The target is an acetyltransferase from Enterobacterales. Its binding site combines an exposed strand at the start of the chain with the neighboring helices, and the binder is an 80-residue miniprotein. All structures and binding outcomes described here are computed, not measured.

Target sequence: MKVTITQADPFSSESQALVEKLSAELAVITGDNGKSHFNAEEIARERSLWLLARDDAGNAVGCAALRPLSTNVAEVKRMYSDRSVSGVGAALLAYLESRAKSMGYSEIRLSTRVVNQRAVAFYRRYDYAQTENYGPYCGREESICFSKKL

Starting binder: MDIVTYEVMVLIVDEDGNSLTLTKRIEVSDDGVTIESRVRGRGSEEDLADAQAIASRKAAEAIEAGYAELERRRRERAAQ

Structure prediction before any mutation:
């Protein structure tokens, strides 16, 4: 497996197409309409990243975003990897953790749905621990939040 | 273009003497990071997943070190 991770334009059509694939996958898993809107402006702010992962052929096979939650805490959003390409999620996460640390963050947080057991197992395997639901996830039993100290 | 390269290798040996080696070659450049992984030997899906997690921790360290080295090189050129 070979994957290349680059910072990319969140407003590009390629980026938006991957976000739509994520929304569609989540809709199948959660039963929601999958119409949650990607806000590229939130990712264009300071201390933020938008990433694409590409295979050998140059096809975009994954994406992820990093944005500030506070001065010391970053949030990972829109994590998606094509299941047909092994290790893309791990590569994106390694990149995000390294860049978050160099940007001055000491902690990463993220949220997924409890029913998305593949994502839950993934984050636990990469040393994320469940934490209290935060922000828009407060009081939402369908959401599970994770954190990792950098 | 400057590229800083690292290799990470994780070897897992089970109770039966089977071994699994995961190698990652990590190339860090201003344009991004390339990660190439190879698996050799035999192991369970769980052993492969464990090897990936260990290698990922080391990959994050390598990426950080790579960007620090690229920054050092840029500063050195600007001072010439």
């Amino acid at each position: 497996m070979k994957v290349t991770i680059t910072q990319a334009d969140p407003f590009s059509s390629e980026s938006q197409a991957l976000v739509e694939k994520l929304s569609a996958e989540l809709a199948v898993i959660t039963g929601d309409n999958g119409k949650s809107h990607f806000n590229a402006e939130e990712i264009a702010r300071e201390r933020s990243l938008w990433l694409l992962a590409r295979d050998d052929a140059g096809n975009a096979v994954g994406c992820a975003a990093l944005r500030p939650l506070s001065t010391n805490v970053a949030e990972v959003k829109r994590m998606y990897s094509d299941r047909s390409v092994s290790g893309v999620g791990a590569a994106l996460l390694a990149y995000l953790e390294s860049r978050a640390k160099s940007m001055g963050y000491s902690e990463i947080r993220l949220s997924t749905r409890v029913v998305n057991q593949r994502a839950v197992a993934f984050y636990r395997r990469y040393d994320y621990a469940q934490t209290e639901n935060y922000g828009p996830y407060c009081g939402r039993e369908e959401s599970i939040c994770f954190s990792k100290k950098l | 273009m400057d590229i800083v390269t690292y290799e990470v290798m994780v070897l897992i040996v089970d109770e039966d003497g089977n071994s699994l080696t995961l190698t990652k070659r990590i190339e860090v450049s201003d344009d991004g990071v390339t990660i190439e992984s190879r698996v050799r030997g035999r192991g369970s899906e769980e052993d492969l997943a464990d090897a990936q997690a260990i290698a990922s921790r080391k990959a994050a360290e390598a990426i950080e070190a790579g960007y620090a080295e690229l920054e050092r090189r840029r500063r050195e050129r600007a001072a010439q």

The binder's third strand pairs with the target's strand, with binder V33, I35 and S37 making backbone hydrogen bonds to target I5, V3 and M1. The binder's helix lies across target A94, Y95, S98 and Y126, while its D50, R57 and E64 form salt bridges with target R125, D127 and K101. Each candidate makes substitutions in the best design so far, initially this starting binder.

How does E36S with Y67F stack up against the starting design?

Result: Roughly level in predicted binding, so neither substitution is kept. On the strand, S36 only grazes target K2. On the helix, F67 still rests against target Y95 but lacks the hydroxyl that hydrogen-bonded to it, suggesting that this bond is dispensable.

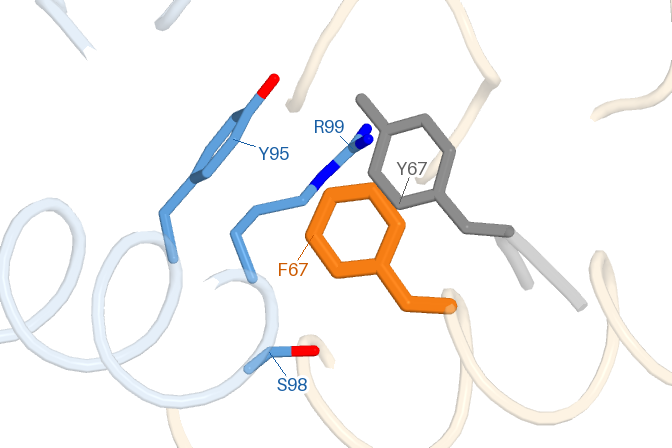
Y67F beside target Y95, S98 and R99, with the old side chain gray, the new one orange and target residues blue. In every panel, a dashed line is a polar contact in that particular model; some don't hold up in repeat predictions, and the text doesn't count them.

Do A53M, A59W and I63M bring a gain in affinity?

Result: No, predicted affinity falls sharply. The methionines keep most of the old contacts and W59 reaches target A91 and A94, but binder positions 60 and 63 both lose A94. The added bulk may keep the helix from seating closely.

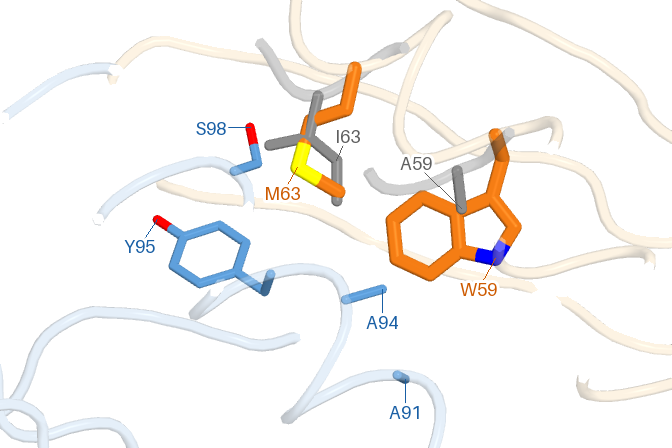
I63M and A59W beside target A91, A94, Y95 and S98.

Should T34S with D50W be considered a downgrade?

Result: Yes, a predicted downgrade. S34 loses threonine's packing against target K2 and its hydrogen bond to T4. Uncharged W50 gives up the salt bridge to target R125 and finds no lasting partner. Either loss could matter.

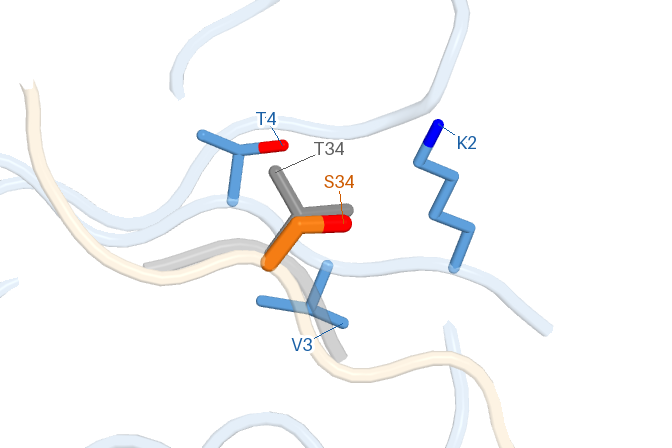
T34S beside target K2, V3 and T4.

How does the candidate with E36Q, S37T and A59P compare with the best design so far?

Result: Far behind in predicted binding. Both strand positions keep their contacts, but binder A49 and D50 lose target R125, and binder A53 loses target Y126. Proline cannot donate a helical backbone hydrogen bond, so a distorted helix is a plausible cause.

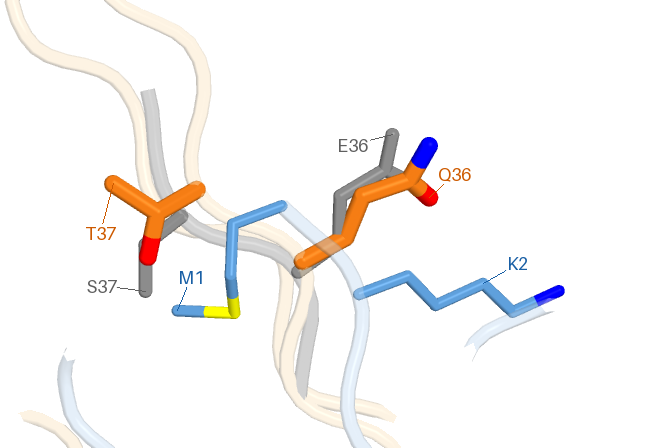
E36Q and S37T beside target M1 and K2.

Do I35N, A49S and Y67V raise affinity?

Result: No, predicted affinity is about unchanged, and the starting design stays. Polar N35 keeps the backbone bond to target V3 but leaves A91, S49 lets go of target R125, and V67 touches target Y95 without a hydrogen bond. New bonds elsewhere, including binder Q52 to target S86, may compensate.

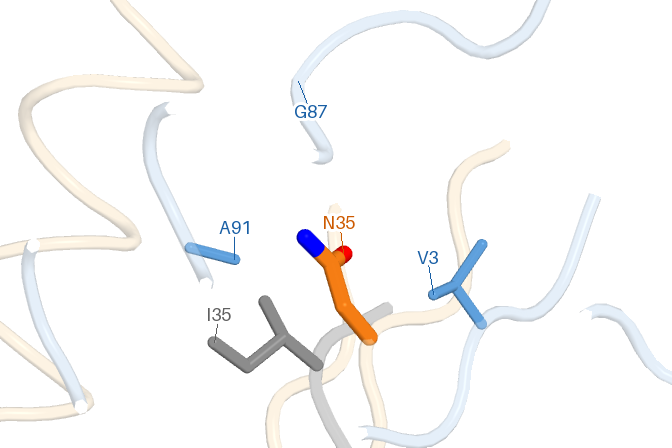
I35N beside target V3, G87 and A91.

Is the combination of V33Y, S37Y and D50Q a step down?

Result: Yes, a large predicted drop. Originally, V33 and S37 pair with the target's strand and D50 bridges to target R125. This candidate cannot be placed reliably, so crowding by the two tyrosines is only a guess.

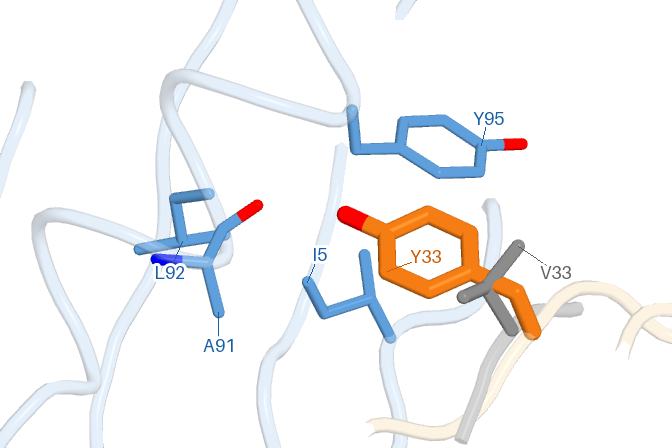
V33Y overlaid on the earlier design's pose, beside target I5, A91, L92 and Y95.

Where does Q52R with S56Y stand against the best design so far?

Result: Behind it in predicted binding. R52, like the glutamine, hardly reaches the target. Where S56 meets only target Y126, Y56 adds A90, L93 and A94 and hydrogen-bonds to E97. However, binder A49 and A53 lose target R125 and Y126 respectively, and the contacts alone do not explain the net loss.

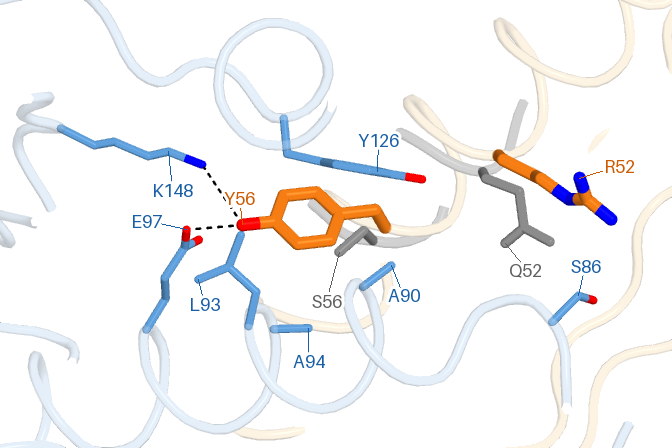
S56Y and Q52R beside target S86, A90, L93, A94, E97 and Y126.

Are E36A, A49G and A60Y together a gain for affinity?

Result: No, they reduce predicted affinity. A36 still touches target K2, but G49 slips from target R125, and Y60 trades target A94 for E97, S98 and K101. Glycine may loosen the helix, or the rigid ring may fit poorly.

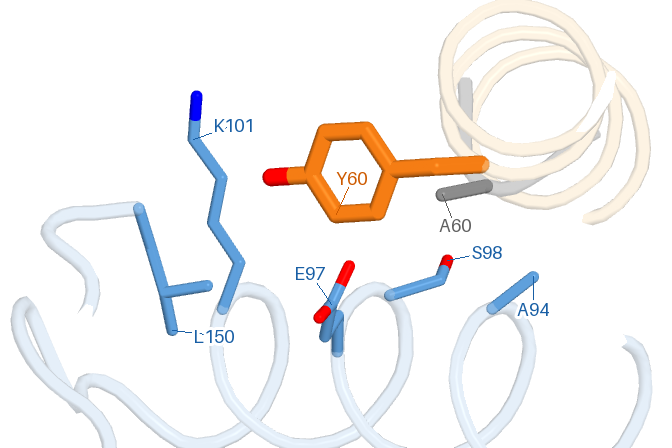
A60Y beside target A94, E97, S98, K101 and L150.

Does the candidate with G32V, S37M and A53F count as a downgrade?

Result: Yes, it is predicted to bind less well. V32 and M37 add packing against target T6 and M1, while F53 keeps alanine's partners, target R125 and Y126. The cost may lie nearby, where binder T34 loses its hydrogen bond and D50 its salt bridge.

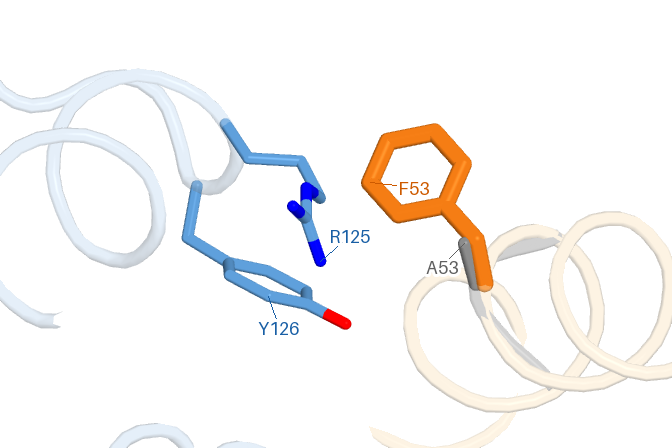
A53F beside target R125 and Y126, with the old binder overlaid on the new pose.

How does S37Q with A60R stack up on binding?

Result: Ahead in the prediction, making it the new best design so far. Q37 keeps the backbone bond to target M1 and now also packs against it. R60 retains alanine's contact with target A94, extends to S98 and L150, and forms a salt bridge with E97. These gains apparently outweigh having positive target K101 and K148 close by, though neither substitution can take sole credit.

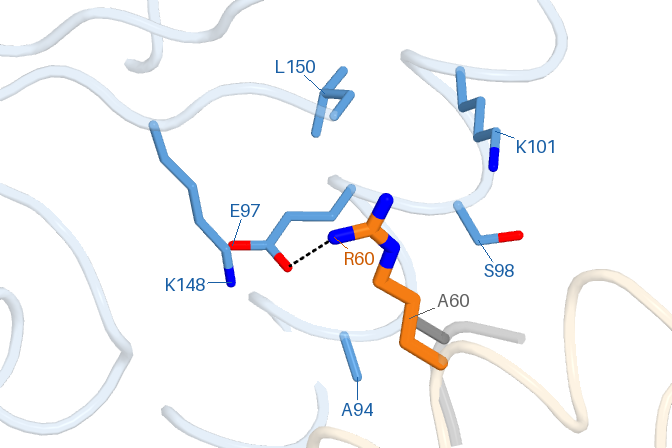
A60R beside target A94, E97, S98, K101, K148 and L150.

Do V33L and R60Q improve affinity?

Result: No, predicted affinity drops steeply. Q60 replaces the salt bridge to target E97 with a hydrogen bond and loses A94, S98 and L150. L33 keeps valine's contacts, but binder I63 loses target Y95, so both substitutions may contribute.

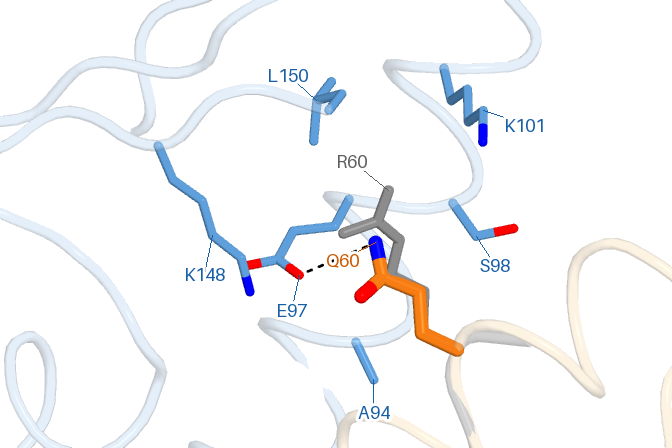
R60Q beside target A94, E97, S98 and L150.

Should I35Y with S56Y be called a step backward?

Result: Yes, predicted binding weakens. Y35 adds packing against target V3 and I5 and a hydrogen bond to the A91 backbone. Y56 bonds to target E97 and K148. Meanwhile binder R60 loses its packing against target S98 and L150, hinting that large neighbors on the helix compete for room.

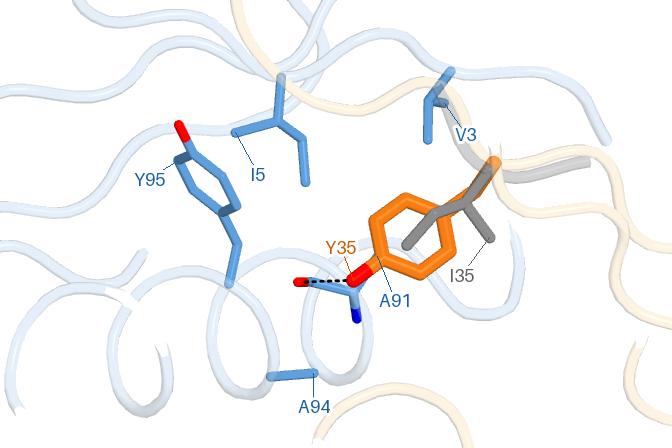
I35Y beside target V3, I5, A91, A94 and Y95.

How do K58A, R60A and E71A fare against the best design so far?

Result: They fall behind in predicted binding. Binder positions 58 and 71 have no lasting target contact before or after. A60 keeps target A94 but gives up the E97 salt bridge and arginine's wider packing, which is the likeliest cause.

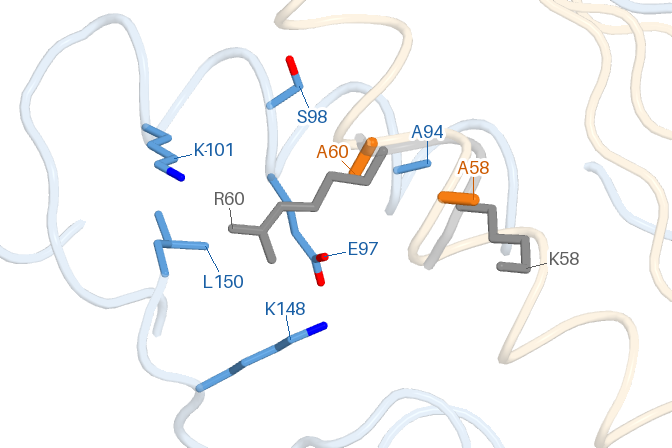
R60A and K58A, shown with target A94, E97, S98 and L150.

Is E36D with R57K a gain in affinity?

Result: No, predicted affinity holds about steady, and neither is kept. D36 still lies against target K2. K57 loses the salt bridge to target D127, suggesting that this bridge is not essential.

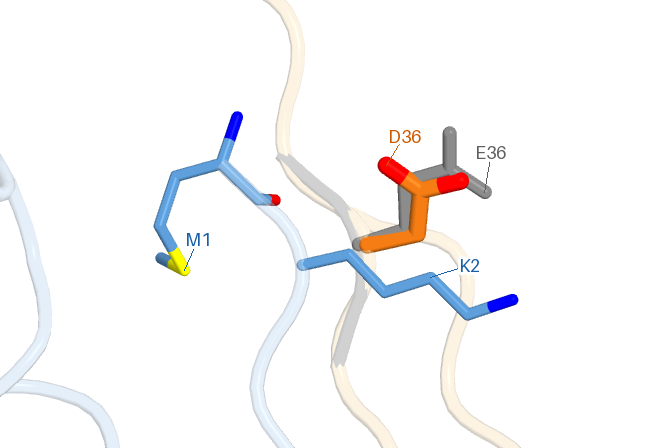
E36D beside target M1 and K2.

Do V33L, I35A and Q52N amount to a downgrade?

Result: Yes, a severe one in the prediction. V33 and I35 normally pair with the target's strand and pack against its Y95 and A91, while Q52 is peripheral. No reliable bound structure emerges, so disrupted strand packing remains an inference.

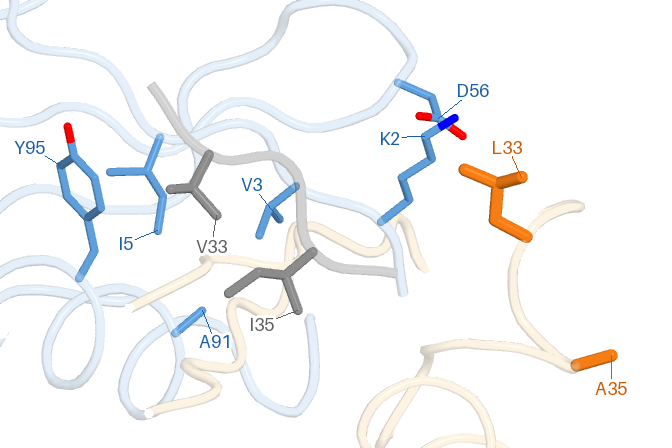
V33L and I35A overlaid on the earlier design's pose, beside target V3, I5, A91 and Y95.

Where does the candidate with S56Y, R60L and Y67I land against the best design so far?

Result: Ahead in predicted binding, and all three are kept. Y56 spreads from target Y126 across A90, L93, A94 and E97, hydrogen-bonding to E97 and the A94 backbone. L60 loses the salt bridge but still packs against target A94 and E97, while I67 trades target Y95 for S98 and R99. Binder A49 and D50 release target R125.

Y56 also appears in two losing candidates, with alanine or arginine at position 60. Leucine, a helical turn away, may supply packing while leaving target E97 to the tyrosine, but no candidate isolates that pairing.

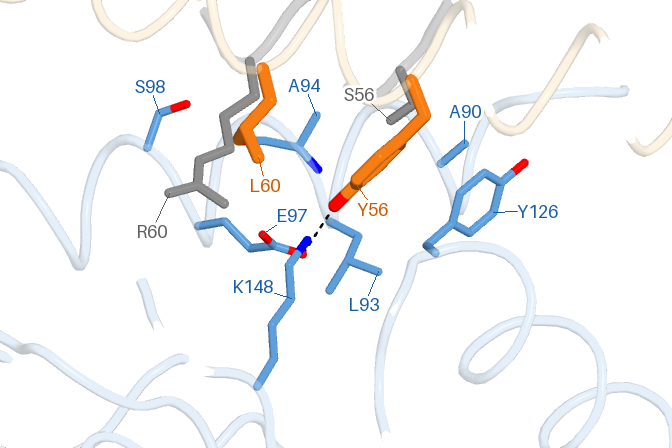
R60L and S56Y beside target A90, L93, A94, E97, S98 and Y126.

This last candidate is the best overall. It carries S37Q, S56Y, A60L and Y67I relative to the start, has a confidently modelled interface, and is predicted to bind far better than the starting design.

Final binder: MDIVTYEVMVLIVDEDGNSLTLTKRIEVSDDGVTIEQRVRGRGSEEDLADAQAIAYRKALEAIEAGIAELERRRRERAAQ

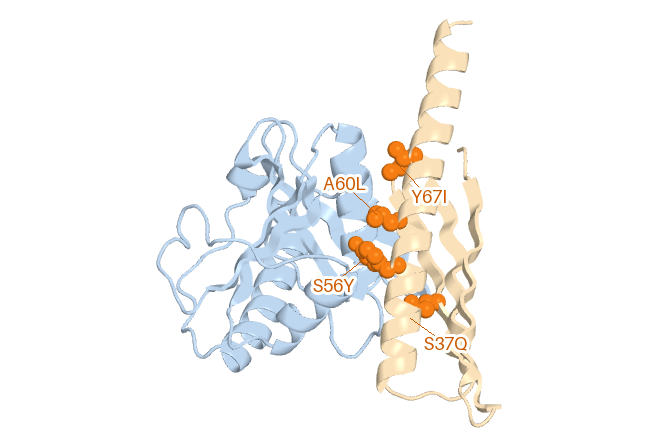
The final complex, with the target pale blue, the binder pale orange and side chains that differ from the start as orange spheres.

So what does this target want? The predictions favor a binder strand that pairs with the target through positions 33, 35 and 37, with compact valine at 33, isoleucine at 35 and a glutamine at 37 long enough to lie against target M1. Binder T34 adds a hydrogen bond to target T4.

On the helix, they favor covering the patch around target A94 and E97, either with arginine at binder position 60 or, in the best design, with tyrosine at 56 beside leucine at 60. Nonpolar binder I63 and I67 extend the packing, and R57 and E64 supply flanking salt bridges. The bridges to target R125 and D127 and the hydrogen bond to target Y95 all appear negotiable.

The predictions disfavor candidates with larger residues at binder positions 33 or 53, or proline or tryptophan at 59, although each comes with other substitutions. Extra contacts alone do not ensure better predicted binding, so a large side chain is best judged together with its neighbors.